Interviewer: The target is CSA09_01350, a bacterial YcgL domain-containing protein, and the binder is a nanobody.

Target sequence: MQCTVYKSTKKQDAYIYIAIKDDFSCVPESLLKLFGEPVHVMDLDLQPERKLAQEKTAEVLQNLGEQGWHLQMPRENNWGMIKH

Starting nanobody: QVQLVESGGGPVEAGGSLRLSCAASGRDFERYNFAWFRQAPGKEREFLSVLNAKTGSSSIADSVKGRFTMSRDPAKITVYLQMNGLKPEDTAVYYCAALDTVAARKSLGGRPDYDWGQGTQVTVSS

Co-folded model of the target and the binder:
Amino acid sequence: MQCTVYKSTKKQDAYIYIAIKDDFSCVPESLLKLFGEPVHVMDLDLQPERKLAQEKTAEVLQNLGEQGWHLQMPRENNWGMIKH
Amino acid sequence: QVQLVESGGGPVEAGGSLRLSCAASGRDFERYNFAWFRQAPGKEREFLSVLNAKTGSSSIADSVKGRFTMSRDPAKITVYLQMNGLKPEDTAVYYCAALDTVAARKSLGGRPDYDWGQGTQVTVSS
């Protein structure tokens, strides 16, 4: 599946995957306020067998199909919760 | 909430083409993202494509890339799935779904509810 990865301007090491490039129309407003202005990182051809550094590929694909976005938060070194 | 009616399914020979239509009813067509899914007997529902009705921009699942194309016609309040190079493994019920982008943006983190059509059967013979 083709998708696009953006970096958060407000939260260090947070990323969002978007199903339709540059289309944030399905992303909750509260999430975008916390995420800040997205900065394009890469276009990605995400296949089921592809391994991601910090995410489960199957979960990313499911969220992209079912809601149009997937939020990747940093691991629990400095966080009290993980957001989607 | 939008009501969706799929059409254009039916029997087709391998290598053939079909165009599925999804007629939407209600107001604010451009407020929705539309998606196509399919489900073969005994299998999980498979995402195929999503389109922003306002911009016409779309994304296609890798399994059908190069063969399937999604499009829209705002004047007819309709989205389409053009299917080329059909194979027996494409046999399934095809569903149109709609996501209200305003509702999604006002969500507090819950997964948004799609409005679903009733599906149209596509049967590809070898």

Where do they meet?

Designer: The site includes the target's loop residues I20, D23, S25 and C26, a helical stretch around G65, E66 and Q67, and the strand at its N-terminus. Numbering runs sequentially along each chain, with no antibody scheme. All the structures and binding effects here are computed, not measured.

Interviewer: What happens to binding with R105->K, in the nanobody's CDR3?

Designer: It likely goes down, so the starting design remains our baseline. R105 lies against the target's S25 and E29, and its backbone hydrogen-bonds to that of E29. Lysine keeps the charge but yields no reliable pose, which suggests that arginine's shape or reach matters.

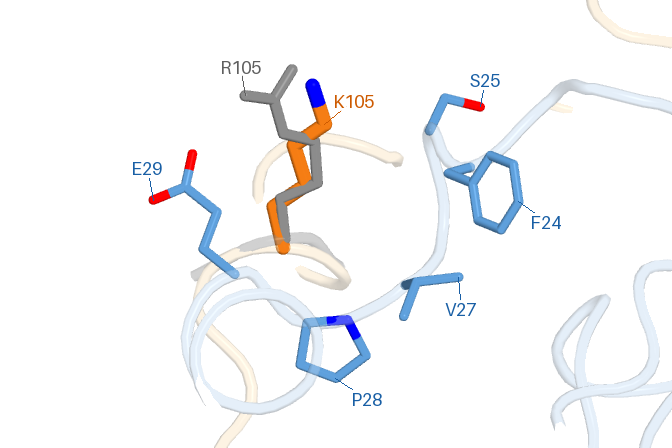
R105->K beside target F24, S25, V27, P28 and E29, with the old side chain gray, the new one orange and target residues blue. Each close-up shows one of several predicted models, with close polar atoms joined by dashes; the text counts only contacts that most of the models share.

Interviewer: Would you keep or drop A104->N, next door?

Designer: Drop it; predicted binding suffers badly. The alanine rests against target C26, and the asparagine design cannot be placed with confidence. There may be too little room for a larger, polar group.

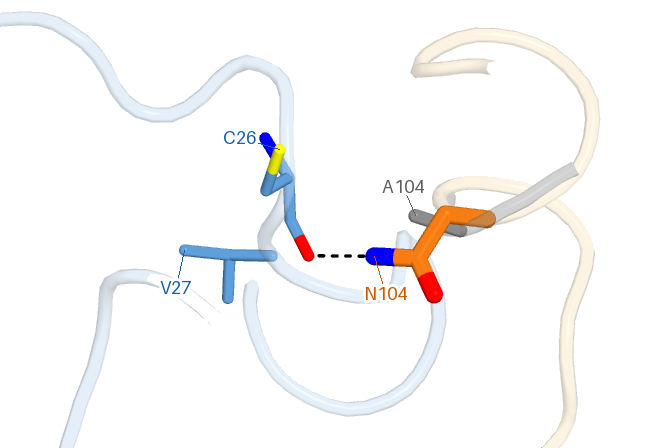
A104->N with target C26 and V27.

Interviewer: Judge N33->H, in CDR1: does binding drop?

Designer: No, it is predicted to climb, and this becomes the baseline. Asparagine simply leans on target C26. Histidine keeps that contact and adds hydrogen bonds to target D23 and S25, though the binder's L99 eases away from C26. The ring, which can both donate and accept hydrogen bonds, seems to reach polar partners that asparagine misses.

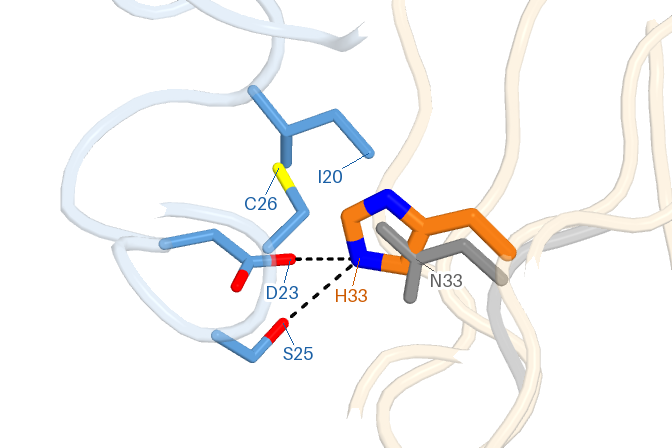
N33->H with target I20, D23, S25 and C26.

Interviewer: What does Y114->R, in CDR3, do to binding?

Designer: It likely goes up, so R114 joins H33 in the baseline. Tyrosine hydrogen-bonds to the backbone of target G65 and lies against E66. Arginine does both and also bonds to the E66 backbone, while the binder's R111 loses its salt bridge to that glutamate. Backbone carbonyls near a helix end are plausibly good partners for a positive hydrogen-bond donor.

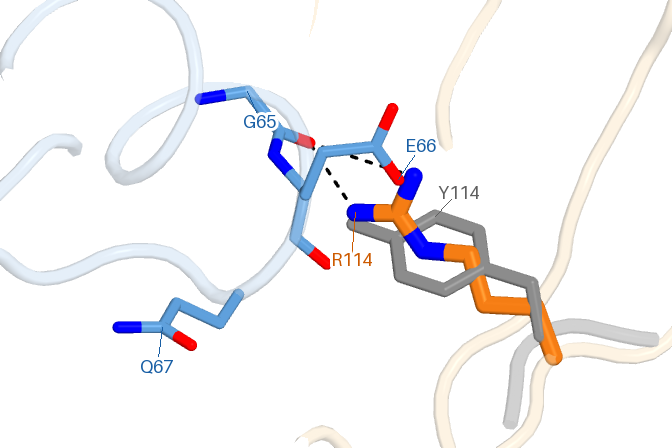
Y114->R with target G65, E66 and Q67.

Interviewer: Keep or drop a design combining N52->Y in CDR2 with A104->Y and R105->Y in CDR3?

Designer: Drop it; modelled binding falls sharply. In the baseline, N52 hydrogen-bonds to target D23, A104 touches target C26, and R105 holds target S25 and E29. With the tyrosines, no dependable pose emerges. The rings may crowd the target's loop, but I can't single one out.

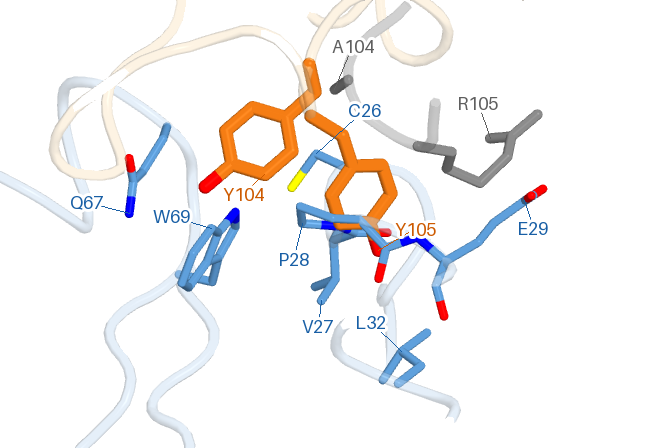
R105->Y and A104->Y laid onto the earlier design's pose, with target C26, V27, P28, E29, L32, Q67 and W69.

Interviewer: Judge H33->V, in CDR1: does binding drop?

Designer: Yes, steeply in the prediction, so histidine stays. Valine still touches target C26, but its side chain cannot hydrogen-bond to D23 or S25. The binder's L99 gains contact with target C26 and Q67, and its R111 recovers the salt bridge to target E66. Those gains apparently cannot replace histidine's polar contacts.

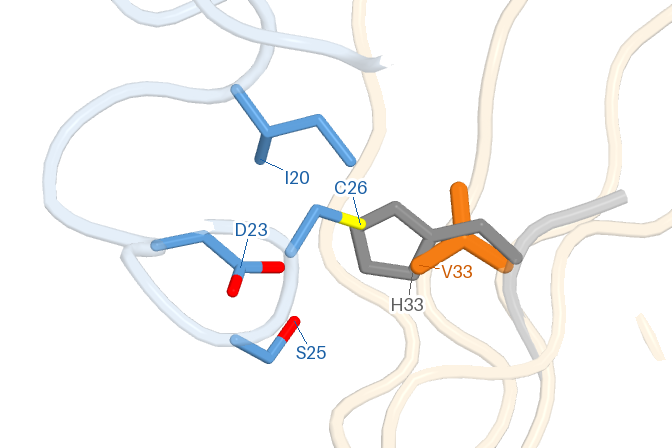
H33->V with target I20, D23, S25 and C26.

Interviewer: What happens with S57->Q, in CDR2?

Designer: Binding likely stays put, and the baseline keeps serine. Serine only grazes target I20, whereas the longer glutamine settles against it and hydrogen-bonds to the backbone of target K21. The extra contacts bring no evident benefit.

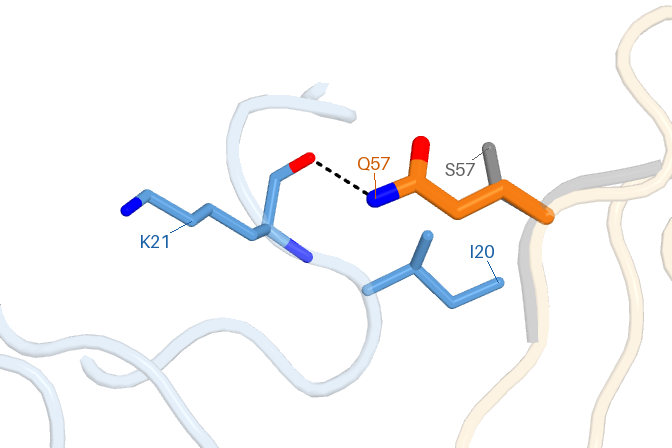
S57->Q with target I20 and K21.

Interviewer: Would you keep N52->S, in the same loop?

Designer: Either way; predicted binding doesn't shift, and N52 stays. Serine gives up the hydrogen bond to target D23 and just brushes that residue and I20, while the binder's R111 regains its salt bridge to target E66. The lost bond may be dispensable, or the bridge may offset it.

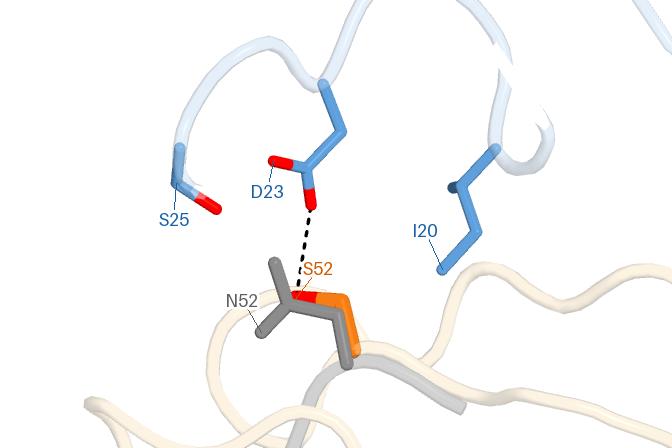
N52->S with target I20, D23 and S25.

Interviewer: And with N52->K, does binding drop?

Designer: Yes, it is expected to drop a long way, so the baseline stands. Lysine replaces the hydrogen bond to target D23 with close contact and a salt bridge. That looks attractive, so the contacts don't explain the loss. Since serine is tolerated, perhaps a long, charged side chain is hard to accommodate here.

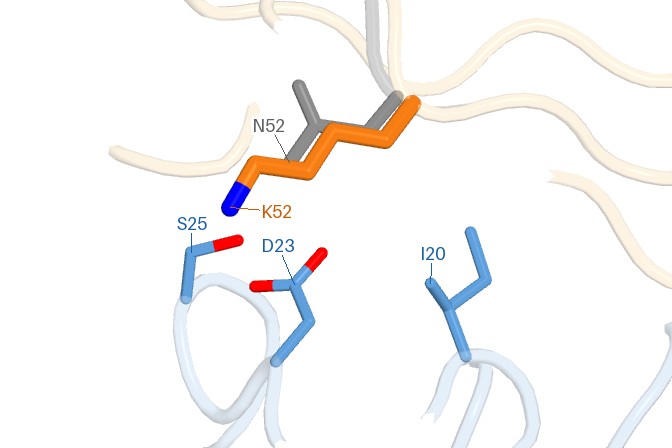
N52->K with target I20, D23 and S25.

Interviewer: What happens to binding with R114->F, in CDR3?

Designer: It likely plunges, and arginine is retained. R114 bonds to the backbone of target G65 and E66, while the phenylalanine design has no trustworthy pose. Arginine and tyrosine side chains can both donate a hydrogen bond and phenylalanine's cannot, so I infer that this position needs a donor.

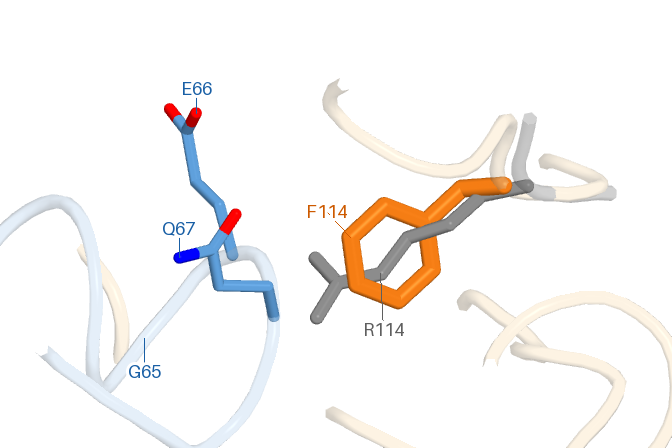
R114->F with target G65, E66 and Q67.

Interviewer: Keep or drop L51->R, in CDR2?

Designer: Drop it; computed binding suffers. Both side chains only skim target I20, so the interface offers no explanation. This position often faces a nanobody's core, where a charge could unsettle the loop.

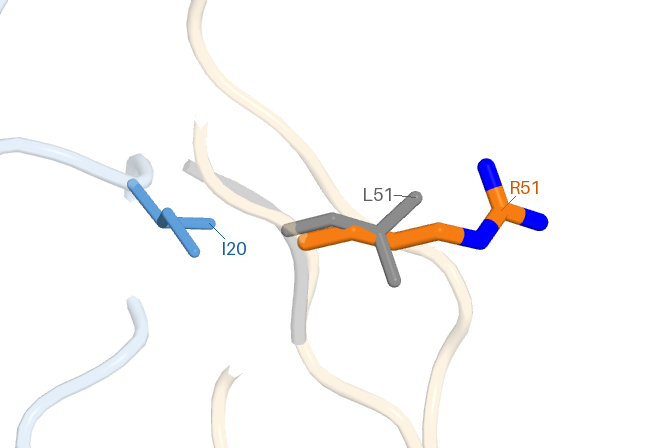
L51->R with target I20.

Interviewer: Judge S58->R in CDR2 together with T101->R and R114->Y in CDR3: does binding drop?

Designer: Yes, the predicted drop is large, and none is carried forward. Position 58 hardly meets target I20 before or after. R101 keeps threonine's contact with target S25 and adds a hydrogen bond to it, while the binder's H33 loses its own bond to that serine. Y114 bonds to the target backbone at G65 but no longer at E66.

Elsewhere, binder D62 gains a hydrogen bond to target Q47, and binder R111 a salt bridge to target E66. Undoing the earlier gain at 114 probably contributes, but each substitution's share is unknown.

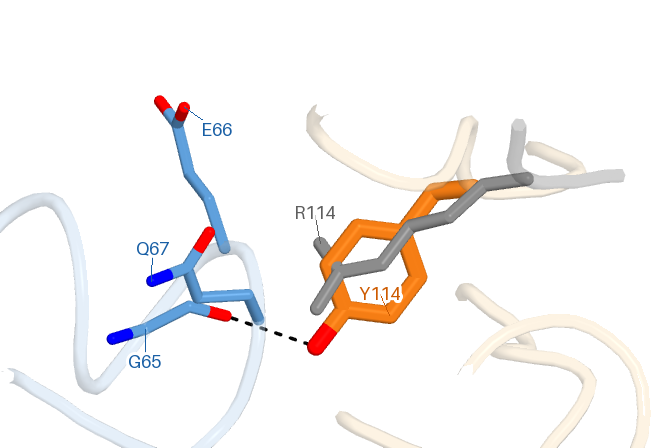
R114->Y with target G65, E66 and Q67.

Interviewer: What happens with S58->H and S59->R in CDR2, plus T101->M in CDR3?

Designer: Binding likely goes far down, leaving the baseline as it is. H58, like serine, scarcely reaches target I20. S59 hydrogen-bonds to the target backbone at Q2 and A19; arginine keeps the A19 bond but trades the other for contact with target Q2 and C3 and a bond to T4. M101 extends threonine's contact with target S25 to C26.

Binder D62 also gains contact with target Q2, and binder L99 with target C26 and Q67, while binder F47 leaves target G65. Disturbing serine's close fit at 59 may be costly, though no design tests that alone.

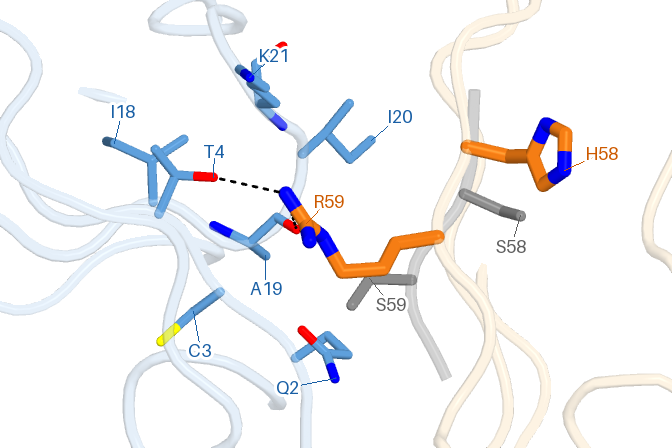
S59->R and S58->H with target Q2, C3, T4, I18, A19, I20 and K21.

Interviewer: Would you keep S57->Q in CDR2 combined with L99->R and P112->S in CDR3?

Designer: Keep it; predicted binding improves, and all three enter the baseline. Q57 rests on target I20, which serine only grazed. Leucine at 99 had just a glancing touch on target C26 and Q67, whereas arginine presses against C26 and hydrogen-bonds to the backbone of target E66. S112 loses proline's contact with target Q67 and finds no lasting partner, and binder T101 gains contact with target C26.

Another donor to the helix backbone is an appealing explanation, especially as S57->Q alone changes little, but the credit belongs to the combination.

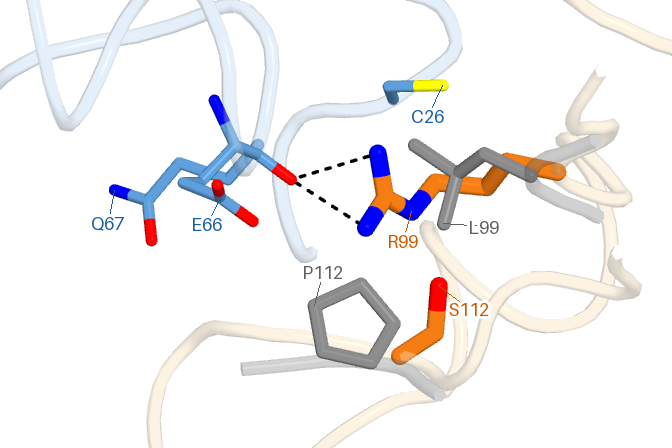
L99->R and P112->S with target C26, E66 and Q67.

Interviewer: Judge N52->S on this baseline: does binding drop?

Designer: No, it holds steady in the prediction, and N52 remains. Again the hydrogen bond to target D23 gives way to faint contact with I20 and D23. This time no salt bridge appears elsewhere, which suggests the bond itself is worth little.

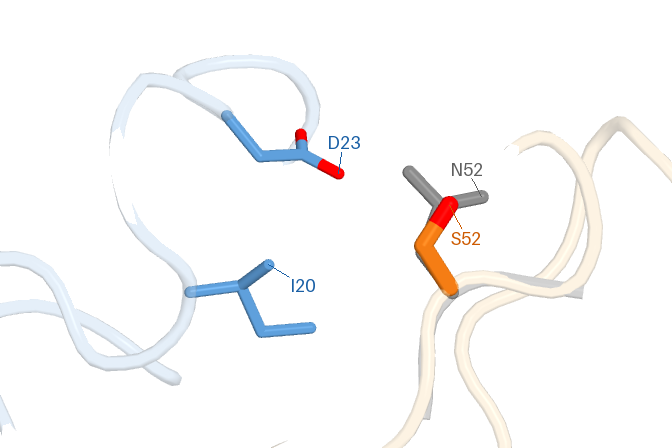
N52->S with target I20 and D23.

Interviewer: What happens to binding with R111->Q, in CDR3?

Designer: It likely stays put, so the baseline keeps arginine. R111 hydrogen-bonds to target N63 and Q67 and lies along E66 and Q67. Glutamine retains only a resting contact with Q67. Perhaps water satisfies these polar groups about as well as arginine does.

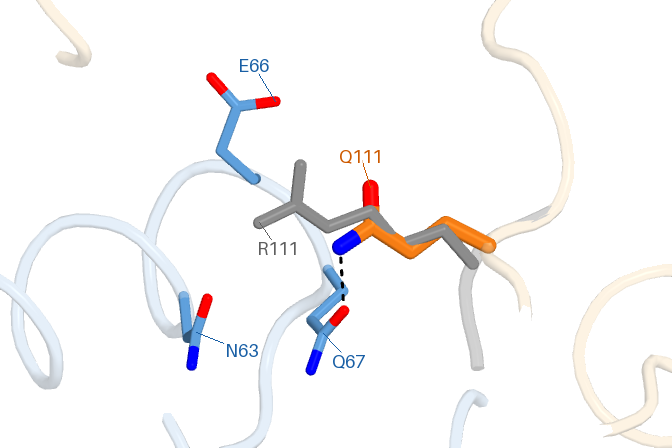
R111->Q with target N63, E66 and Q67.

Interviewer: Which design is best overall?

Designer: The one carrying N33->H, S57->Q, L99->R, P112->S and Y114->R. It is predicted to bind far better than the start, with a confidently modelled interface.

Its sequence: QVQLVESGGGPVEAGGSLRLSCAASGRDFERYHFAWFRQAPGKEREFLSVLNAKTGQSSIADSVKGRFTMSRDPAKITVYLQMNGLKPEDTAVYYCAARDTVAARKSLGGRSDRDWGQGTQVTVSS

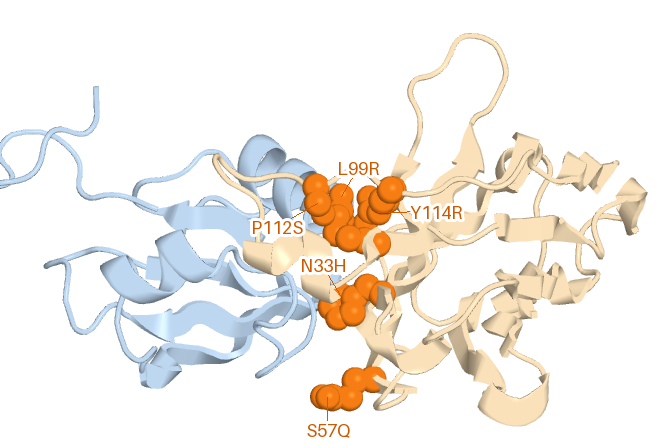
The whole final complex, with the target pale blue, the binder pale orange and side chains that differ from the start as orange spheres.

Interviewer: So what does this target want from a binder?

Designer: The predictions favor well-placed hydrogen bonds in two regions. At the target's D23 to C26 loop, they favor histidine at binder position 33, supported by a small alanine at 104 and arginine at 105. At the backbone of target G65 and E66, they favor a donor at binder position 114, with arginine ahead of tyrosine. Arginine at 99 spans both regions, though it is supported only as part of a combination, and the case for keeping serine at 59 is similarly indirect.

The binder has latitude for asparagine or serine at 52, serine or glutamine at 57, and arginine or glutamine at 111. The predictions argue against valine at 33, phenylalanine at 114, asparagine at 104, lysine at 52 or 105, and arginine at 51. They favor side chains that fit the space and meet the key polar groups; an added contact, even a salt bridge, is not enough by itself.